# Antibody Fv designs against ribosomal protein bL21

Target, large ribosomal subunit protein bL21: MYAIIKASGQQFKVQEGDIICFDNMGLEPKSAVEFKEVLAVDNGELTVGTPFVEGAVVKGEVINEGRDKKVIIYKKRRRKDSKLKRGFRRDFTRVRITKIA

Starting Fv, with each chain numbered sequentially: VH: QITLKESGPTLVKPTQTLTLTCTVSGFSVTTSYVHWIRQPPGKALEWLGVISGDSIILYNAAFMSRLTITKDNSKNQVVLTMNNMDPVDTATYYCARISRYSMSETYWGQGTLVTVSS VL: DIQMTQSPSSLSASVGDRVTITCKASQDIDDYLAWYQQKPGKAPKLLIYDADTLQTGVPDRFSGSGYGTDFTFTISSLQPEDIATYFCQQYFRLLLTFGQGTKLEIK

Folding the sequences together gives this model.
Amino acid sequence: MYAIIKASGQQFKVQEGDIICFDNMGLEPKSAVEFKEVLAVDNGELTVGTPFVEGAVVKGEVINEGRDKKVIIYKKRRRKDSKLKRGFRRDFTRVRITKIA
Amino acid sequence: QITLKESGPTLVKPTQTLTLTCTVSGFSVTTSYVHWIRQPPGKALEWLGVISGDSIILYNAAFMSRLTITKDNSKNQVVLTMNNMDPVDTATYYCARISRYSMSETYWGQGTLVTVSS
Amino acid sequence: DIQMTQSPSSLSASVGDRVTITCKASQDIDDYLAWYQQKPGKAPKLLIYDADTLQTGVPDRFSGSGYGTDFTFTISSLQPEDIATYFCQQYFRLLLTFGQGTKLEIK
């Protein structure tokens, strides 16, 4: 059983237990997240959305530690300017897929 | 001009389901984070959940068994559904556009007071 | 969850006084800290973000400072129109949390 989801402008083919990485959202580890932009689900029969499969949801649990907590005030001031620049260089959030419904 | 406006019932009986709609203008729900936040009278703000432009959803764990956040991209709307309302859920409910990477672009709706009583 | 502890809970001061409010995060949030003003019956108004950056259109008597866990909000010379509740908000995590607020009154 698998699903194809859209997240961060990308498509992911996922099964329960898979780990995916998408744009950092500042999520705490173990947070429960839902992906509702489900393009297809195959549970023995393929269902394809137009564009999304109605009623389908993919659930995940965050693994991500996606922030550098070691950045000091000097780097933080540079990161204020660099936040604008870092907005173009994205960090990632890691999520374990827990359920495909 | 960027606006968010909450609409829905202002009085709900205990055990009933609350449905609030956030209608957004001046930006697209497909490119922004829309948060739901409430404020009980005289108390601190409480975060309920968020939906991203890609319909990635996070709920406050304290409420997640009762909350559903959905989005209608064509109507530029975000909908909050909260089951099994109780008098302690009486609060002003806000939707807000809040971006961790661009806080200068923060916009709040005017809020809607929802009273839960018999 | 990141708890935001704000003090004092209320404050009474005279016009022209310097007012200081503090906010402490339960973990390091870098400078991902905002300060809001809220008047009765109104939505929160953003004053300061990134701990020390003034929002457009906000008078420069308002300021903020801090990094990590300890943050300070200052009104350099209190004005009559500054009667409101003030609170901090962290956005280090997408799960937003807010201080309990400081009710500011003028003697």
């Amino acid at each position: 059983m698998y699903a194809i989801i859209k997240a961060s402008g990308q498509q992911f083919k996922v099964q329960e237990g898979d780990i995916i990485c998408f744009d950092n959202m500042g999520l705490e580890p173990k947070s429960a997240v839902e992906f509702k932009e489900v393009l297809a689900v195959d549970n023995g029969e393929l269902t394809v959305g137009t564009p999304f499969v109605e009623g389908a949801v993919v659930k995940g649990e965050v693994i991500n530690e996606g922030r550098d907590k070691k950045v000091i005030i000097y780097k933080k001031r540079r990161r204020k300017d660099s936040k604008l620049k870092r907005g173009f260089r994205r960090d990632f959030t890691r999520v374990r897929i827990t359920k495909i419904a | 001009q960027i606006t968010l406006k909450e609409s829905g019932p202002t009085l709900v009986k205990p055990t009933q389901t609350l449905t609030l709609t956030c209608t957004v203008s001046g930006f697209s729900v497909t490119t922004s984070y829309v948060h739901w936040i409430r404020q009980p009278p005289g108390k601190a703000l409480e975060w309920l959940g968020v939906i991203s432009g890609d319909s990635i959803i996070l709920y406050n764990a304290a409420f997640m068994s009762r909350l559903t956040i959905t989005k209608d991209n064509s109507k530029n709307q975000v909908v909050l559904t909260m089951n099994n309302m109780d008098p302690v859920d009486t609060a002003t409910y806000y939707c807000a556009r809040i971006s961790r990477y661009s806080m200068s672009e923060t916009y709040w709706g005017q809020g809607t007071l929802v009273t839960v009583s018999s | 969850d990141i708890q935001m502890t704000q003090s004092p809970s209320s404050l009474s001061a005279s016009v022209g006084d310097r007012v200081t409010i503090t906010c402490k995060a339960s973990q390091d949030i870098d400078d991902y800290l905002a300060w809001y003003q809220q008047k009765p019956g109104k939505a929160p108004k953003l004053l300061i973000y990134d701990a020390d950056t003034l929002q457009t259109g906000v008078p420069d008597r308002f300021s903020g400072s801090g990094y990590g866990t300890d943050f300070t909000f200052t009104i350099s010379s209190l004005q009559p129109e500054d009667i409101a509740t003030y609170f901090c908000q962290q956005y280090f995590r997408l799960l937003l949390t807010f201080g309990q607020g400081t009710k500011l009154e003028i003697k």

All structures and binding effects described here come from computation, not measurement.

## Design 1

Heavy L58->N / light R93->L / light L94->Q gives a predicted loss against the starting Fv, which remains the baseline. Leucines in CDR-H2 and CDR-L3 become polar amides, and CDR-L3 gives up a positive charge. Neither Fv is placed reliably on the target, so contacts cannot explain the result.

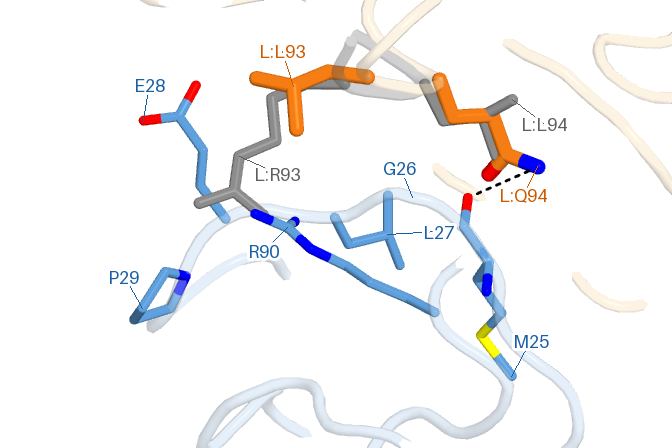
Light R93->L / L94->Q beside target M25 to P29 and R90, with old side chains gray, new ones orange and target residues blue. In every panel, a dashed line is a polar contact in that particular model; the discussion ignores those that don't recur across predictions.

## Design 2

Light L94->Q / L95->S leaves computed binding about level. Making these CDR-L3 leucines polar still yields no dependable binding geometry, and neither edit is kept.

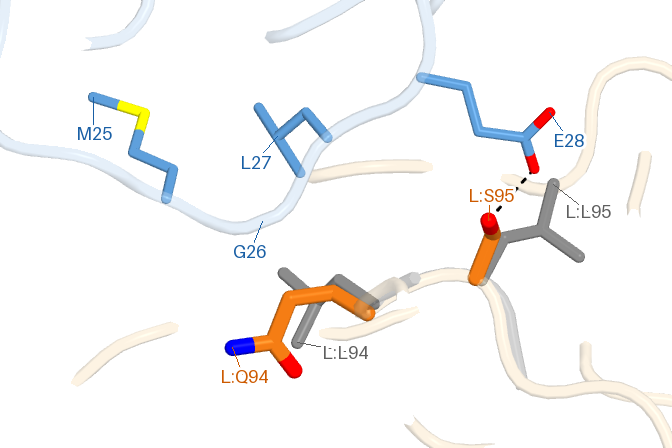
Light L94->Q / L95->S near target M25, G26, L27 and E28.

## Design 3

With heavy Y33->M / S55->L, predicted binding is weaker. CDR-H1 loses an aromatic ring and CDR-H2 trades a small hydroxyl side chain for a hydrophobic one. The complex remains too uncertain to interpret, and the baseline stands.

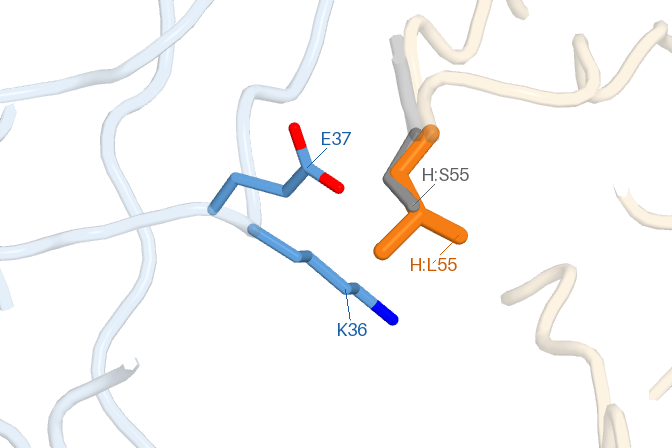
Heavy S55->L beside target K36 and E37.

## Design 4

Heavy L58->N / light R93->Y produces a large predicted gain and becomes the baseline. The Fv now has a well-defined position. Heavy N58 rests against target L27 and hydrogen-bonds to the backbone of target A32, while light Y93 lies along target G26, L27 and E28. A flat aromatic ring plausibly covers this loop better than a flexible, charged arginine, though this design alone cannot separate the edits.

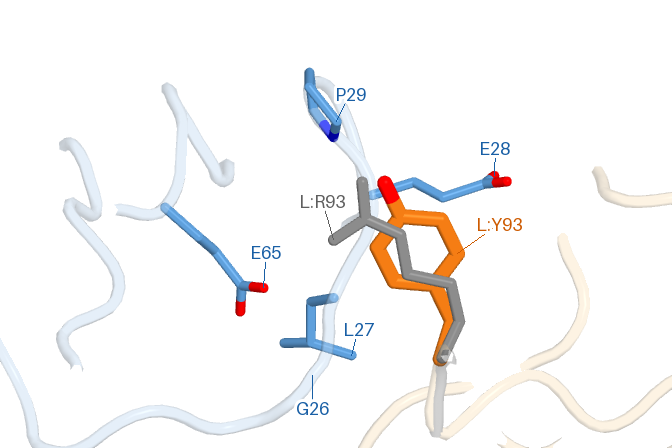
Light R93->Y with target G26 to P29 and E65.

## Design 5

Computed binding goes up with heavy S32->N / Y101->D, and both edits join the baseline. Heavy position 32 has no persistent target contact before or after. In CDR-H3, heavy Y101 hydrogen-bonds to target N24, whereas the aspartate finds no lasting partner. Target K83 also loses its packing with light Y32 and its salt bridge with light D50. These changes do not explain the gain.

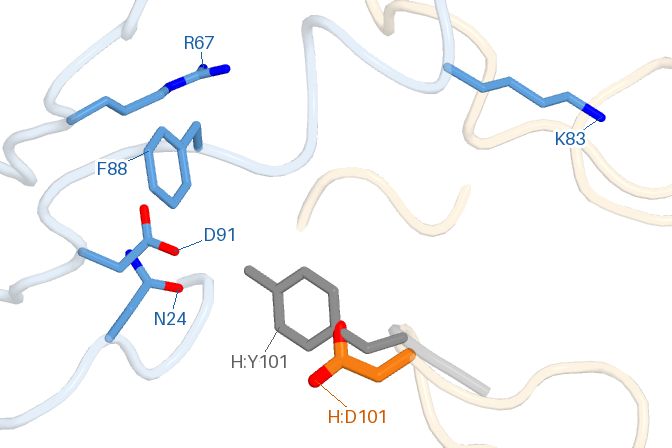
Heavy Y101->D with target N24, R67, K83, F88 and D91.

## Design 6

Heavy V29->I / N58->L makes little difference to predicted binding and is not kept. Heavy position 29 stays out of steady contact. Heavy L58 gives up the hydrogen bond to target A32 but packs against target L27 and V33, and heavy Y33 gains contact with target M25. Hydrophobic packing may compensate for the lost bond. Tolerance of this reversal suggests that light Y93 matters more in design 4.

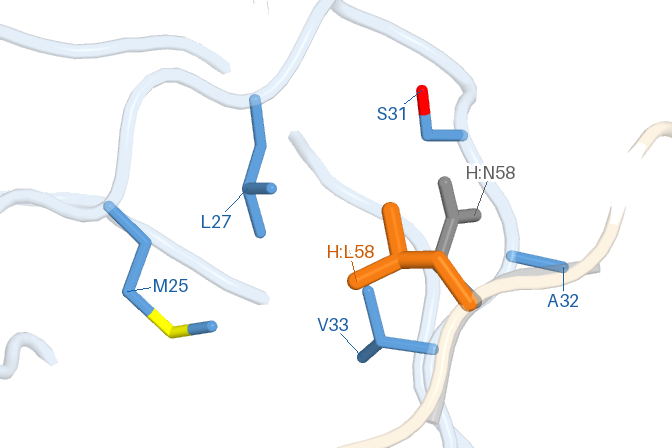
Heavy N58->L among target M25, L27, S31, A32 and V33.

## Design 7

Heavy T30->S / light Y32->F / light L94->Q brings a slight predicted loss, so the baseline holds. Light Q94 keeps the backbone hydrogen bond with target G26 and contact with target L27, but lacks leucine's packing against target M25. Light position 32 shifts from target R86 to K85, G87 and F88, while heavy position 30 remains unengaged. A polar amide beside hydrophobic target residues is a possible cause, but it is not isolated.

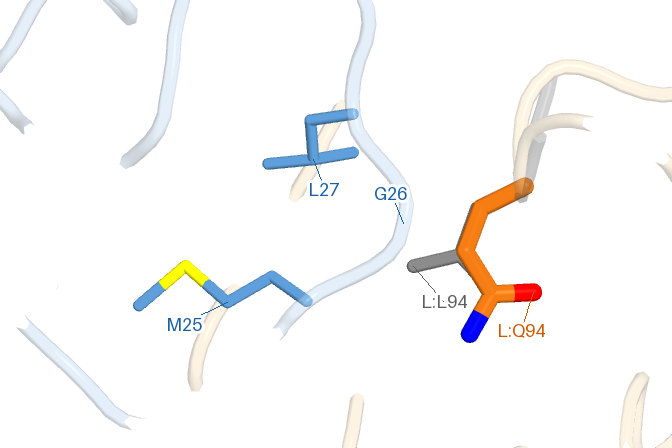
Light L94->Q beside target M25, G26 and L27.

## Design 8

After heavy I57->V / light Y32->F, computed binding is essentially unchanged, and the baseline stays. Heavy V57 retains the backbone pairing with target E34 and packing against target K36. Light F32 lies against target R86 as the tyrosine does. The missing methyl and hydroxyl groups appear dispensable.

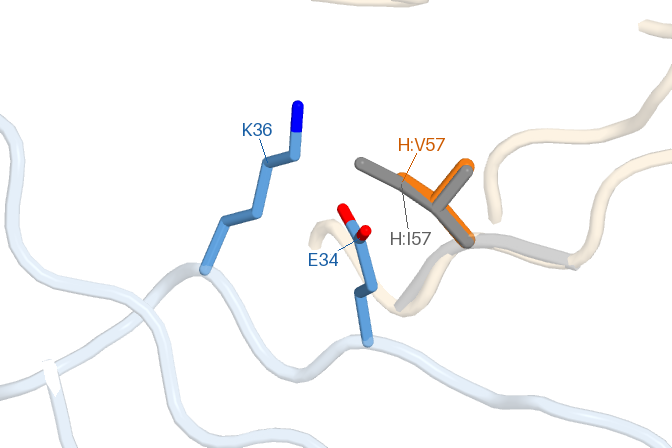
Heavy I57->V beside target E34 and K36.

## Design 9

Heavy R100->H / light L95->D weakens predicted binding and is dropped. Heavy R100 only grazes target N24 to G26, whereas histidine hydrogen-bonds to N24 and packs against G26. Light D95 puts a negative charge beside target E28, which the leucine merely brushes, and light L94 loses contact with target L27. Repulsion between the carboxylates may outweigh the histidine's new contacts.

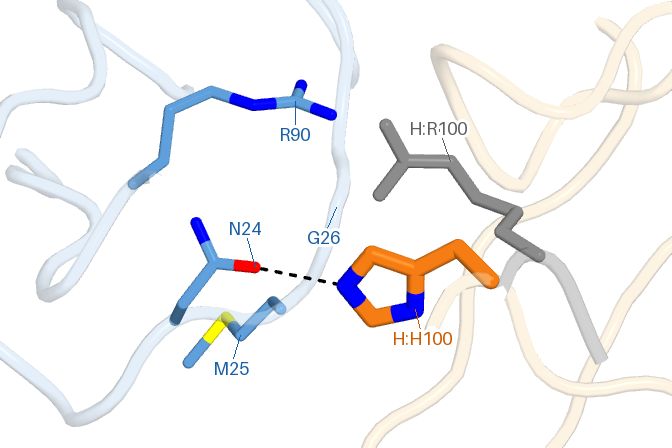
Heavy R100->H with target N24, M25, G26 and R90.

## Design 10

Heavy N58->L / light Y93->R sends computed binding sharply down, and neither reversal is kept. Heavy L58 loses the hydrogen bond to target A32 and only skims target L27. Light R93 forms a salt bridge with target E65 and hydrogen-bonds to the target L27 backbone, but its packing is limited to target E28. Since design 6 tolerates heavy L58, losing the tyrosine's broad coverage is the likelier cause.

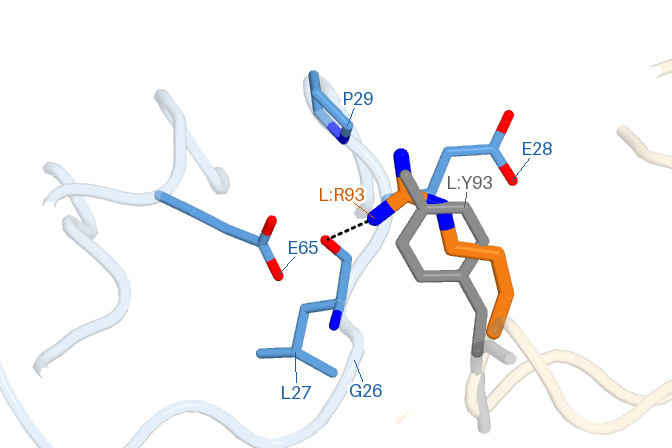
Light Y93->R with target G26 to P29 and E65.

## Design 11

With heavy I57->V / light Y32->F / light L95->S, predicted binding is stronger, and all three edits enter the baseline. Heavy V57 and light F32 preserve their predecessors' contacts, while light S95 replaces a glancing contact with a hydrogen bond to target E28. Heavy N58 also gains a bond to target S31.

Only the serine distinguishes this from design 8, so it earns the credit in this background. A small hydroxyl donor plausibly suits the glutamate better than leucine or aspartate. Its lack of benefit in design 2 suggests that it depends on its CDR-L3 neighbours.

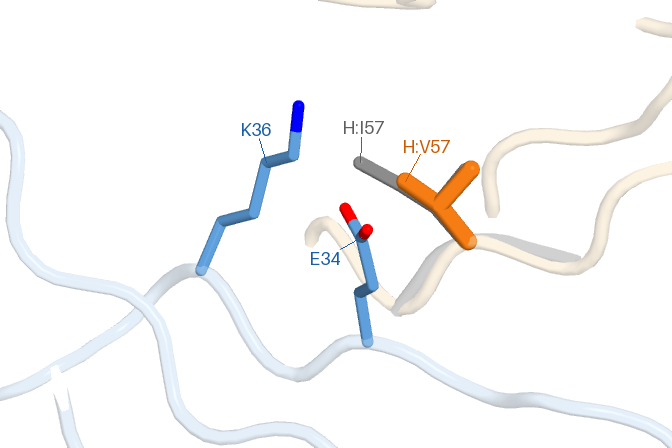
Heavy I57->V with target E34 and K36.

## Design 12

Heavy R100->L / light Y93->R causes a large predicted loss and is discarded. Heavy position 100 trades packing against target G26 and a like-charge approach to target R90 for a backbone hydrogen bond to target K80. Light R93 again pairs with target E65, but sits near positive target R67 and loses the ring's contacts with target L27 and P29. Light D31's salt bridge with target R86 also disappears. The resemblance to design 10 implicates light R93, although heavy L100 may contribute.

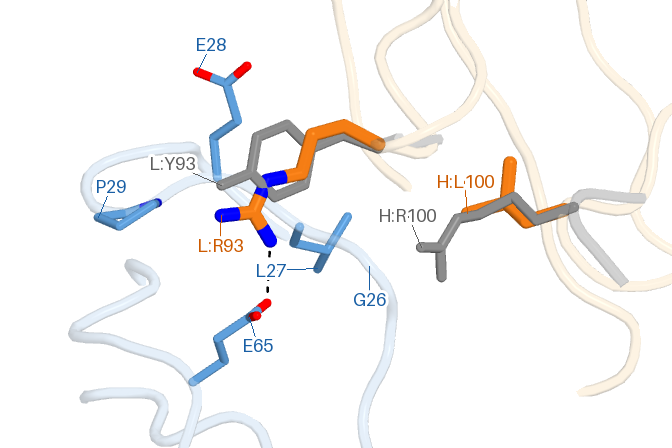
Light Y93->R / heavy R100->L with target G26 to P29 and E65, the old binder superimposed on the new pose.

## Design 13

For light F92->D / Y93->R, computed binding goes down, leaving the baseline in place. The Fv shifts on the target. Light position 92 exchanges packing and a backbone hydrogen bond with target R90 for a salt bridge and backbone bond with target R67. Light R93 reaches target E65 but again leaves target L27 and P29. The new charge pairs seem unable to replace the aromatic packing.

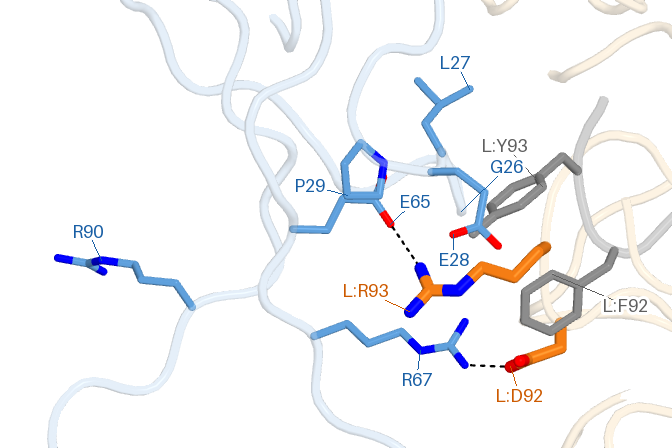
Light F92->D / Y93->R with target G26 to P29, E65, R67 and R90.

## Design 14

Light D31->K / F32->E has no clear effect on predicted binding and is not adopted. Light K31 turns a salt bridge with target R86 into a like-charge approach, and light position 32 moves from that arginine to target G87 and F88. Heavy R100 gains contacts with target M25, K83 and F88, which may offset the cost in CDR-L1.

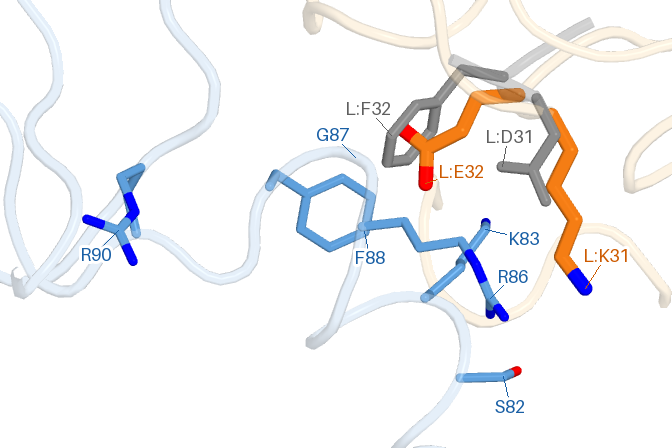
Light D31->K / F32->E near target K83, R86, G87 and F88.

## Design 15

Heavy N58->F / light D30->Q / light D31->Y holds computed binding roughly steady, and the baseline is retained. Heavy F58 replaces hydrogen bonding with packing across target L27, S31 and V33. Light position 30, previously unengaged, reaches target G87 and F88. Light Y31 lies along target K85 to G87 without the former salt bridge. Added surface contact may balance the lost polar interactions.

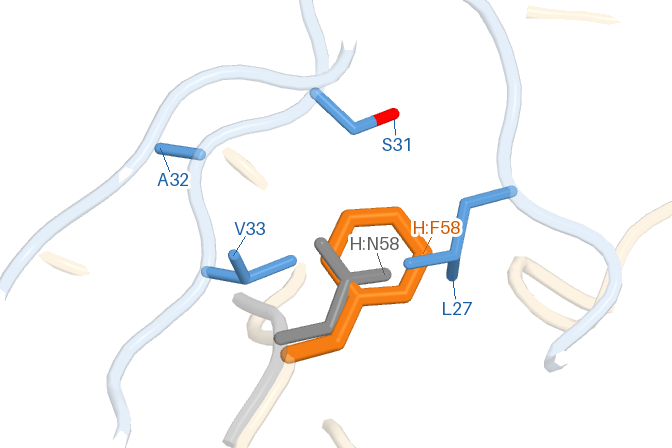
Heavy N58->F beside target L27, S31, A32 and V33.

## Design 16

Heavy D54->R / heavy I56->Y / light Y91->D makes predicted binding much weaker and is rejected. In the baseline, heavy D54 hydrogen-bonds to the backbone of target S8 near target E37, heavy I56 packs against target M25 and F35, and light Y91 just reaches target R86. The edited Fv can no longer be placed reliably. Tyrosine might crowd the hydrophobic site, but no single edit can be blamed.

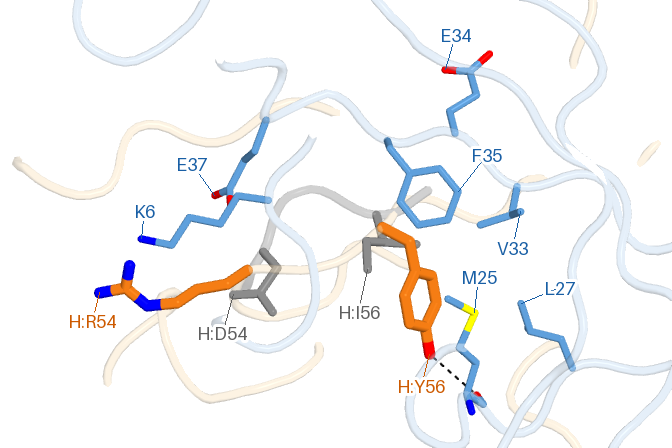
Heavy D54->R / I56->Y with target K6, M25, L27, V33 to F35 and E37.

## The resulting Fv

Design 11 is the best overall, with a large predicted gain over the start and a confidently modelled interface. It carries heavy S32->N / I57->V / L58->N / Y101->D and light Y32->F / R93->Y / L95->S.

Its sequence: VH: QITLKESGPTLVKPTQTLTLTCTVSGFSVTTNYVHWIRQPPGKALEWLGVISGDSIVNYNAAFMSRLTITKDNSKNQVVLTMNNMDPVDTATYYCARISRDSMSETYWGQGTLVTVSS VL: DIQMTQSPSSLSASVGDRVTITCKASQDIDDFLAWYQQKPGKAPKLLIYDADTLQTGVPDRFSGSGYGTDFTFTISSLQPEDIATYFCQQYFYLSLTFGQGTKLEIK

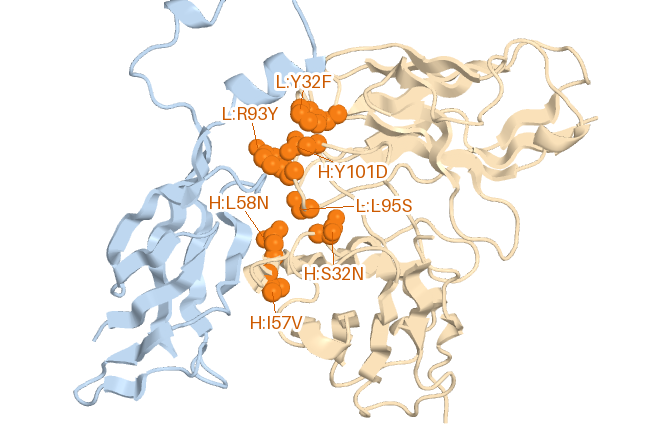
The whole final complex, with the target pale blue, the binder pale orange and side chains that differ from the start as orange spheres.

## What this target wants

The predictions favor a CDR-L3 that covers target G26 to P29, with tyrosine at light 93 and a small hydrogen-bond donor, serine, at light 95 facing target E28. Light L94 against target L27 and light F92 against target R90 look worth preserving, though neither is tested alone.

CDR-H2 carries another part of the modelled interface. Heavy S55 and V57 pair backbone to backbone with target K36 and E34, while aliphatic heavy I56 meets target M25 and F35. Heavy 57 accepts valine or isoleucine, and heavy 58 appears to accept either hydrogen bonding or hydrophobic packing. Light D31 and D50 form salt bridges with target R86, but light 30 to 32 tolerate varied chemistry.

The predictions most consistently disfavor arginine at light 93, despite its salt bridge. More tentatively, they argue against an acid at light 95, glutamine at light 94, and the combination of heavy R54, heavy Y56 and light D91.